# Nanobody design against a bacterial HEAT repeat domain-containing protein

Target (possibly one domain of the protein): MGPFRETWTKAEVEAVIARGDPAELLYVPLVVSLDPPGRVWAEQICLRLAGHPSPDVRGNALLGLGHLARIFRSLHRRRVQPAIEAGLQDRDPGVRGHASSAAEDVAWYLGWVLAGREHTRGRPVCPR

Starting nanobody, numbered sequentially along the chain: EVQLQASGGGLVQAGGSLRLSCAASRSISSFFMHGWYRQAPGKQRELVASIFDNGLIIYPDSVKGRFAISRDNAENTVYLQMNSLKPEDTAVYYCNTYDKSRNEFWGQGTQVTVSS

This is the structural model for those sequences.
Amino acid sequence: MGPFRETWTKAEVEAVIARGDPAELLYVPLVVSLDPPGRVWAEQICLRLAGHPSPDVRGNALLGLGHLARIFRSLHRRRVQPAIEAGLQDRDPGVRGHASSAAEDVAWYLGWVLAGREHTRGRPVCPR
Amino acid sequence: EVQLQASGGGLVQAGGSLRLSCAASRSISSFFMHGWYRQAPGKQRELVASIFDNGLIIYPDSVKGRFAISRDNAENTVYLQMNSLKPEDTAVYYCNTYDKSRNEFWGQGTQVTVSS
């Protein structure tokens, strides 16, 4: 069962995080990154969850960072780049896939060059 | 791979309504999330609606109360009902989905033009 209904607030997000249930947490990074109230807050939420023991939670956190790259065209590189690079080397193949999507987003929208990727894939993720 | 087909765009007068469709090549019960986005000339692409597998729906303030996303499992289609349309809603509208493995897929765009 998901933690949100028709809408959400920053306070509800903090309450979900405080409860700590991975079945609820997996929605948080995508909820906050799809229509973020602001870059800094949403980025910090995704970064807090990017190291979570649940691969679904940390993988979604990495996807969320990619969303924020597209929306804001700016992220805190010193914090975000290492999180994505760690995801590219994650033991979980799903997390590695999500990290790859985020890496493509930050490369395309922000121009970052990331360790752990040999070559940019030739296919766009979505119409640019 | 998932194929998505967005349709239903067109020219409409301000105050009018349109219903967009996003037909999927697989059962929509296999998706984690569907979204509708729009991009006007010279602007960044923005979310206009999303619906998650658990029924959570997100609308940005710019469309809240005017747009409604829904899904029809029998037709493998996600809809965007757009009411009270304004000239500022003029854009190319895109649908996307994340499957259960969170692979992202996009449909081709459909043009919506709202005349004053």

All complexes were modeled, so every binding outcome here is a prediction and not a measurement.

## CDR2 and the surface around target Y27

The first candidate carried F32->V/D53->F. In the starting nanobody, the initial reference, F32 of CDR1 lay against target L26, Y27 and L30, and D53 of CDR2 hydrogen-bonded to Y27. Predicted affinity was far lower, and no reliable complex emerged. Valine probably covered less of this hydrophobic patch, and phenylalanine could not supply the hydrogen bond.

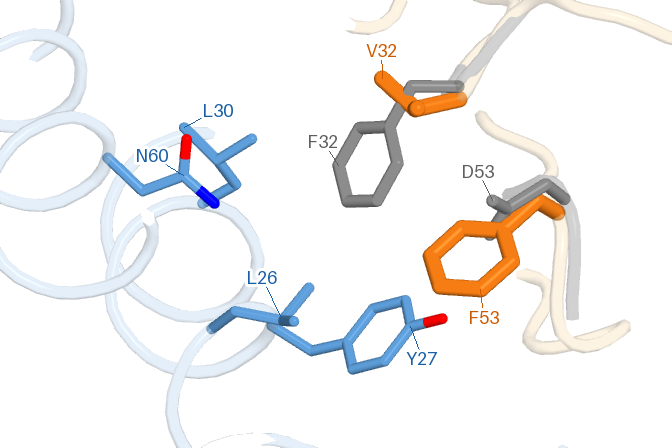
F32->V/D53->F near target L26, Y27 and L30, with old side chains gray, new ones orange and target residues blue. Dashes in these pictures mark polar contacts in a single prediction; the description keeps to bonds found in a majority of the models.

N54->I/Y59->R/Y98->S changed binder N54, which rested on target Y27, Y59, which grazed D35, and Y98 of CDR3, which contacted L63 and hydrogen-bonded to H67. Predicted binding was greatly reduced, leaving the pose uncertain. Serine may have been too small to cover target L63.

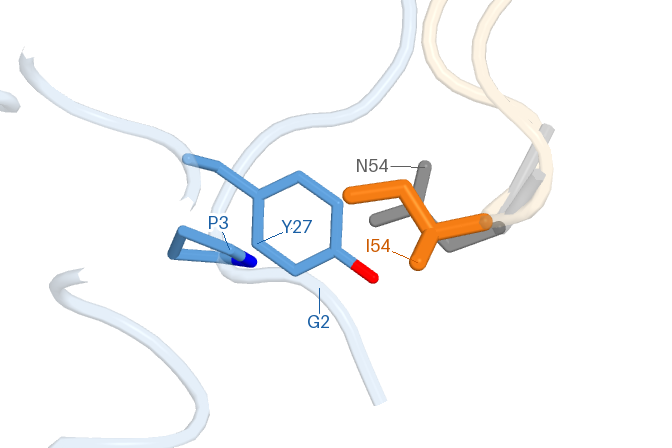
N54->I beside target G2, P3 and Y27.

In N54->V/L56->P, the binder residues replaced had touched target Y27 and F4, respectively. The pair was predicted to be highly damaging and could not be placed with confidence. Valine and proline both restrict the backbone, which may not have suited the CDR2 turn.

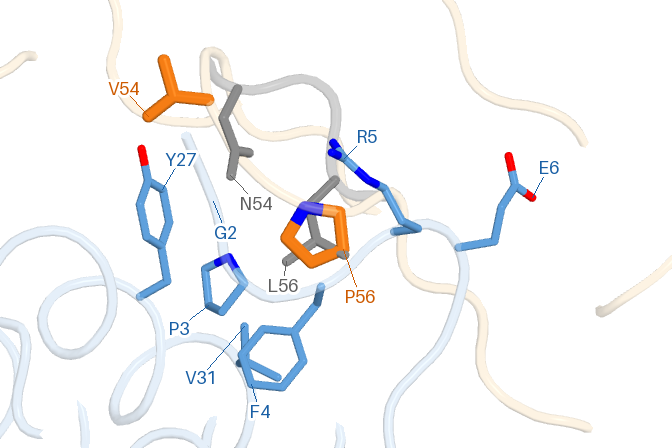
N54->V/L56->P near target F4, Y27 and V31.

D53->I/L56->R/I57->V/S101->Y altered the binder's hydrogen-bond partner for target Y27, its leucine on F4, and two residues that only brushed R5 and E6 (position 57) or H98 (position 101). Predicted affinity decreased sharply, with no dependable pose. Losing the hydrogen bond or bringing a positive charge near target R5 could have contributed.

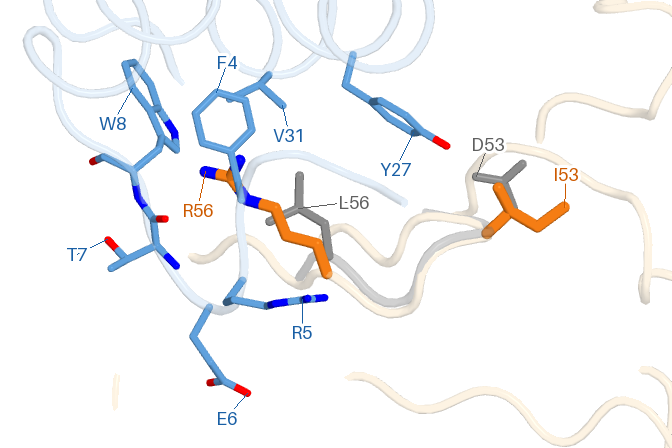
D53->I/L56->R near target F4, R5 and Y27.

N54->L/L56->T/Y59->L again changed the binder residues on target Y27 and F4, along with the one skirting D35. Predicted affinity was much lower, and the model did not settle on a complex. Leucine may have fitted the turn poorly, and threonine offered less nonpolar surface to target F4.

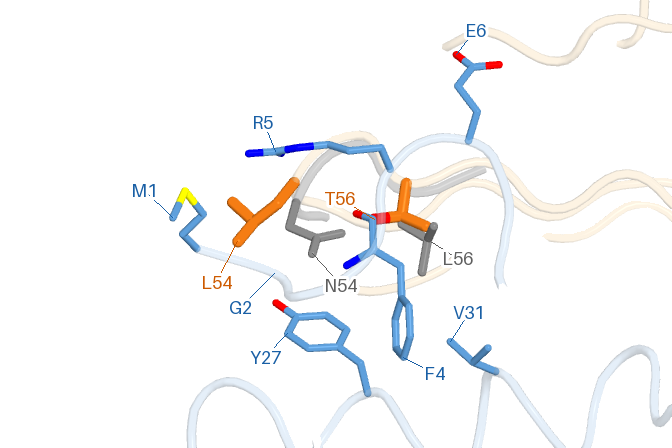
N54->L/L56->T near target F4, R5 and Y27.

## The CDR2 turn and the target's N-terminus

N54->G/N103->R involved the binder asparagine on target Y27 and a CDR3 residue with no consistent contact. Predicted binding was improved, and this candidate became the reference. G54 only skimmed the target's N-terminus and R103 found no lasting partner, but binder L56 gained a backbone hydrogen bond to target R5 and a contact with T7. Binder D53 also settled against target Y27, while I58 and R102 lost contacts. Glycine may have let the loop lie closer, although neither mutation was tested alone.

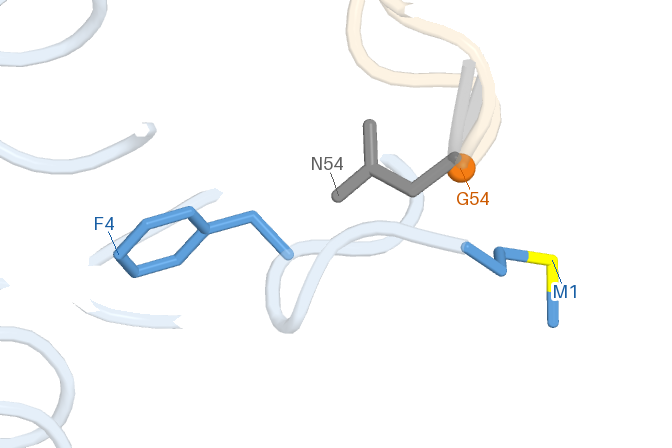
N54->G near target M1 and F4.

G54->F/G55->R/L56->I replaced two binder glycines lying lightly along the target's N-terminus, plus L56, which now touched target F4, E6, T7, W8 and V31. Predicted affinity fell steeply, and no credible pose remained. Large side chains probably crowded a turn that depended on flexibility.

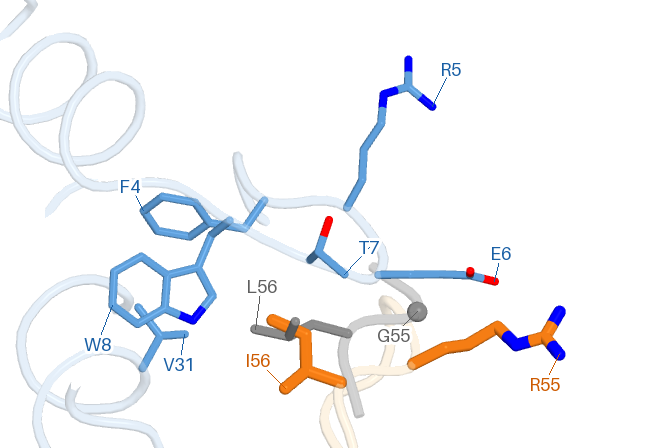
G55->R/L56->I along target F4 to W8 and V31.

The next candidate was F32->L/D53->E/G55->S/Y98->S. Binder F32 still covered target L26, Y27 and L30, D53 hydrogen-bonded to Y27 and the G2 backbone, and G55 grazed F4 to E6. Binder Y98 now touched target L30 and hydrogen-bonded to N60 and H98. The set was predicted to be severely damaging, with an unresolved pose. Even the conservative mutations at 32 and 53 may have upset the fit, but the loss of the tyrosine confounded that reading.

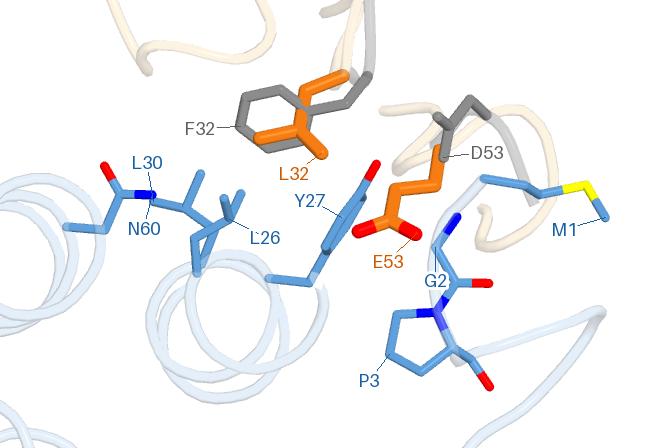
F32->L/D53->E near target G2, L26, Y27 and L30.

G54->N/Y59->M/E104->D restored the binder's asparagine where glycine had skimmed the target's N-terminus, and changed two residues without steady contacts. Predicted affinity was much higher, making this the new reference. N54 hydrogen-bonded to the target P3 backbone and rested on Y27, and binder R45 gained a backbone hydrogen bond to target R70, though L56 lost its bond to R5. Binder M59 only grazed target D35, and D104 had no stable partner. Since the starting nanobody also had N54, the contacts did not fully explain so large a gain.

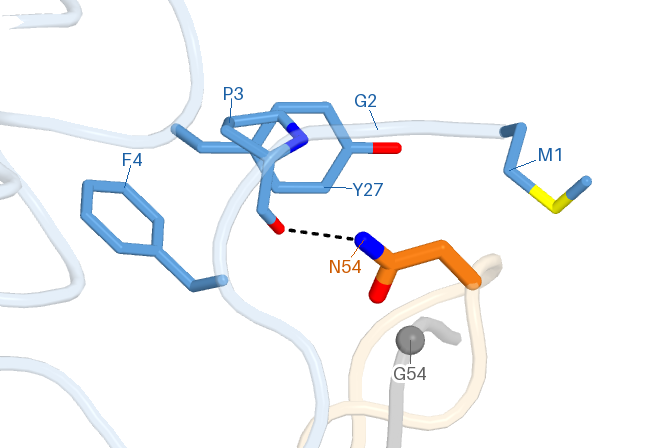
G54->N beside target P3, F4 and Y27.

## CDR3 and the helices around target L63 and H98

N54->T/L56->I/Y98->L changed the binder residues on target P3 and Y27 and on F4, together with Y98, which touched L30 and L63 and hydrogen-bonded to N60 and H98. Predicted binding was strongly reduced. T54 touched target M1, G2 and Y27 but lacked the bond to P3, I56 stayed on F4, and L98 kept only L63. A branched residue in the turn and thinner packing at 98 were both plausible causes.

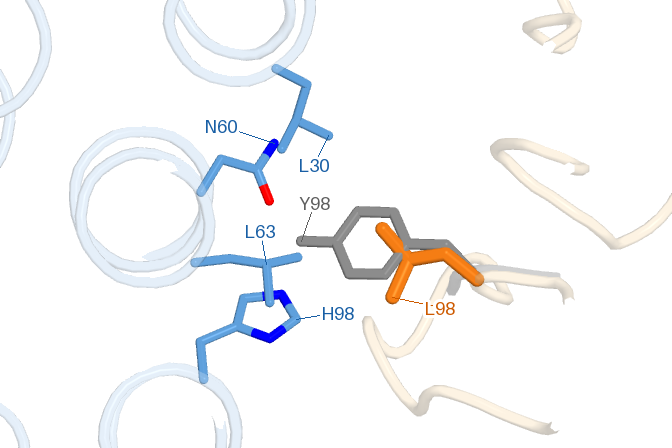
Y98->L among target L30, N60, L63 and H98.

F52->N/Y98->F/R103->L targeted binder F52, which spanned target Y27, L30, V31 and L34, the same Y98, and R103, which by now lay on target G97 and formed a salt bridge with E104. Predicted affinity was far lower, with no trustworthy complex. A small polar residue at 52 probably left the hydrophobic patch uncovered, and leucine could not keep the salt bridge.

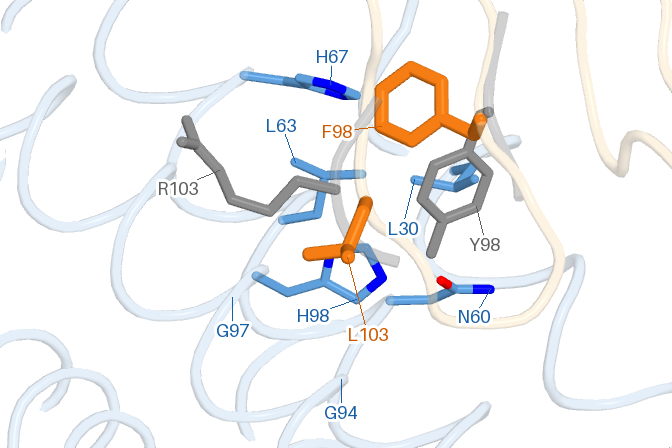
Y98->F/R103->L near target N60, L63, G97 and H98.

L56->I/Y98->I/R103->N revisited the binder residues facing target F4, the N60 and L63 site, and E104. Predicted affinity decreased. I56 touched target F4 and Y27, but I98 barely reached L63 and H98, N103 had no steady contact, and binder M33 lost target L30. Looser CDR3 contact overall was a likely cause.

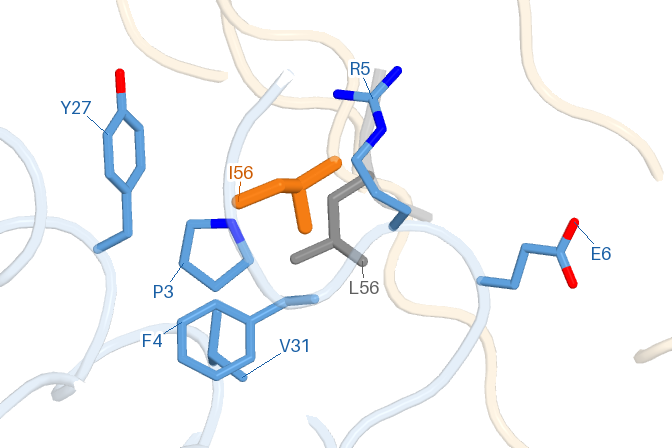
L56->I near target F4, Y27 and V31.

With N54->I/Y98->N, the binder residues in question hydrogen-bonded to target P3 and to N60 and H98, respectively. Predicted binding was greatly reduced, and the placement was unreliable. Isoleucine may have strained the turn, and asparagine was probably too short and polar for target L30 and L63.

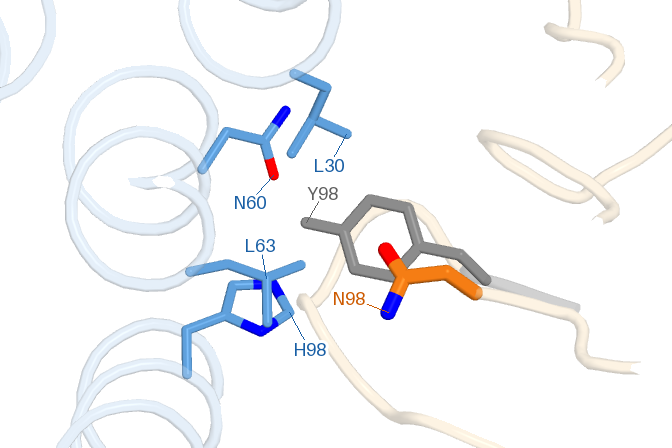
Y98->N among target L30, N60, L63 and H98.

## The rim of the interface and the hydrophobic patch

L56->F/R102->Y changed the binder leucine on target F4 and an arginine that now only brushed H98. Predicted binding was unchanged, so the reference was kept. F56 spread across target F4 to W8 and V31, and Y102 made a backbone hydrogen bond to H98. The added contacts brought no net benefit, suggesting that these sites had room for aromatic rings without needing them.

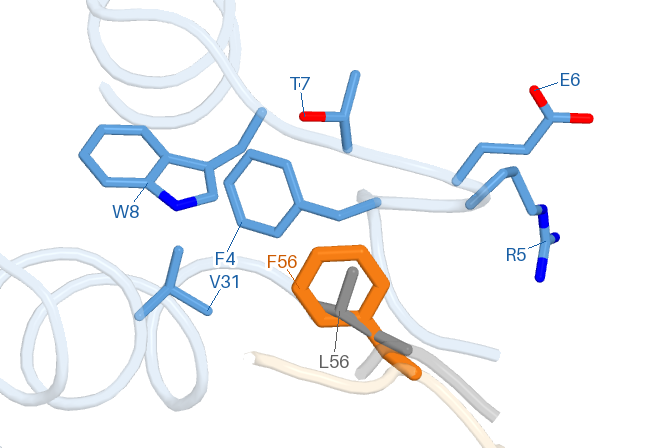
L56->F against target F4 to W8 and V31.

I58->L/D99->N/R103->S altered binder residues that touched target L34, grazed H98 and paired with E104, respectively. The set was predicted to be tolerated, and the reference again stayed. L58 and N99 behaved like their predecessors, binder F52 lost target L34, and S103 hydrogen-bonded to the target G97 backbone. That bond may have offset the lost salt bridge.

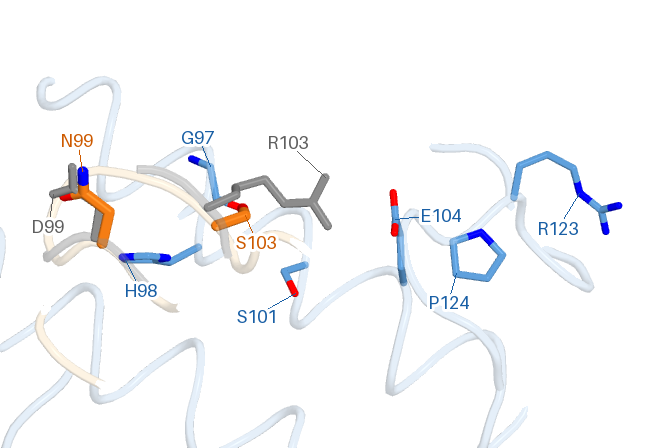
D99->N/R103->S near target G97, H98 and E104.

In M33->L/I57->K/Y98->I/S101->R, binder M33 had rested on target L30 and L34, I57 had no steady contact, Y98 filled the N60 and L63 site, and S101 grazed G94. Predicted affinity increased, and the candidate became the reference. L33 kept both contacts and I98 sat against target L30 and L63, while K57 and R101 touched the target only lightly. Binder K100 gained a salt bridge to target D56, D99 a backbone hydrogen bond to H98, and Y37 a contact with R70. CDR3 seemed to have reseated, and because Y98->I had also appeared in a weaker-predicted candidate, its value probably depended on its neighbors.

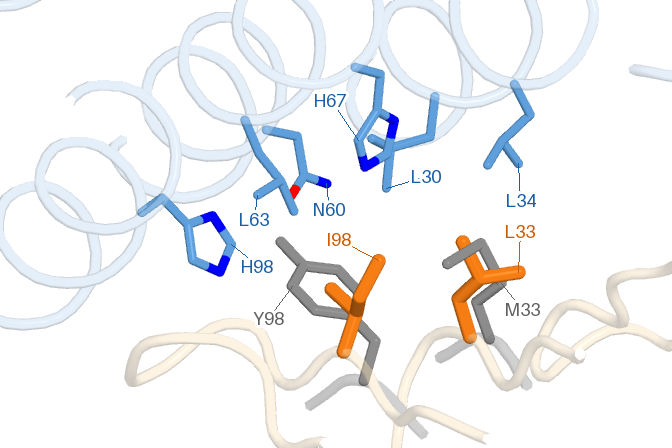
M33->L/Y98->I near target L30, L34 and L63.

S50->T/D99->G/R101->K changed binder S50, barely on target L34, D99, whose backbone bonded to H98, and R101, which brushed P93 and G94. Predicted affinity was lower. T50 now touched target L34 while binder L33 lost it, G99 lacked the hydrogen bond, and binder K100 no longer lay against target D56. Glycine may have loosened CDR3, or threonine may have displaced L33.

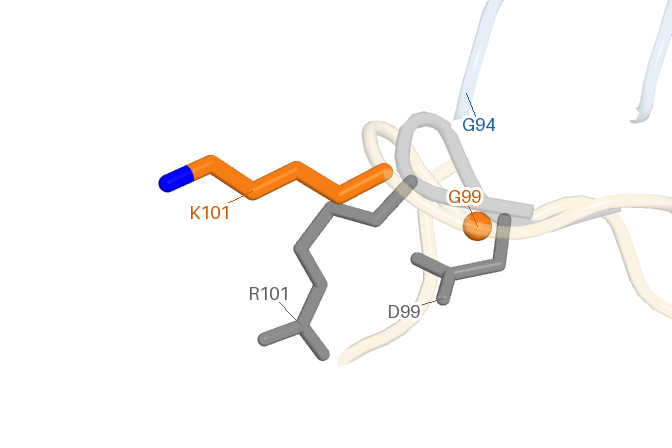
D99->G/R101->K near target G94.

F32->R/F52->Y/D53->N/R103->K replaced both binder phenylalanines on target Y27 and L30, the aspartate bonded to Y27, and the arginine paired with E104. The combination was predicted to be very damaging and yielded no convincing complex. Adding a charge and a hydroxyl to the hydrophobic patch was the likeliest reason.

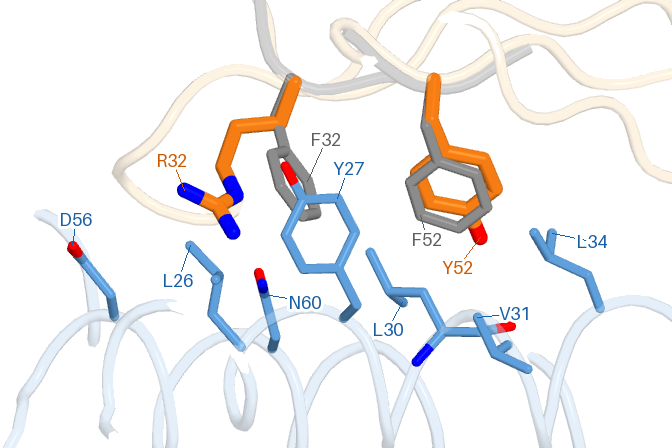
F32->R/F52->Y near target L26, Y27, L30 and L34.

## The interface as a whole

The best design carried M33->L/I57->K/Y59->M/Y98->I/S101->R/N103->R/E104->D. Its modeled interface was confident, and its predicted affinity was far higher than at the start.

Final nanobody: EVQLQASGGGLVQAGGSLRLSCAASRSISSFFLHGWYRQAPGKQRELVASIFDNGLKIMPDSVKGRFAISRDNAENTVYLQMNSLKPEDTAVYYCNTIDKRRRDFWGQGTQVTVSS

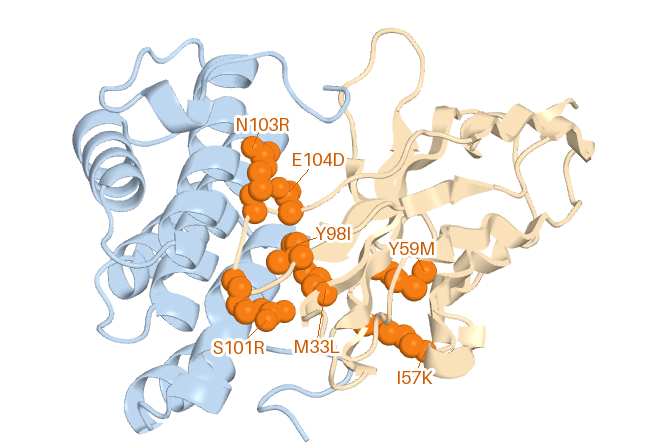
The final complex, with the target pale blue, the binder pale orange and side chains that differ from the start as orange spheres.

No mutation was tested alone, so the preferences below are inferences. The predictions favored hydrophobic cover of target L26, Y27, L30, V31 and L34 by binder F32, L33, L47, F52 and I58, with D53 hydrogen-bonded to Y27. Every candidate that changed binder 32, 52 or 53 had far lower predicted affinity. The CDR2 turn favored asparagine or glycine at 54, glycine at 55, and leucine or phenylalanine at 56 against target F4.

In CDR3, the predictions favored tyrosine or, in the right context, isoleucine at 98 against target L30 and L63. Around it, binder K100 and R103 paired with target D56 and E104, although a set including serine at 103 was tolerated. Framework residues Y37, Q39, Q44 and R45 added contacts with target R70, R73, P127 and R128 and were never varied. The predictions argued against branched or bulky residues at binder 54, small polar residues at 98, and charged or polar replacements for the two phenylalanines on the hydrophobic patch.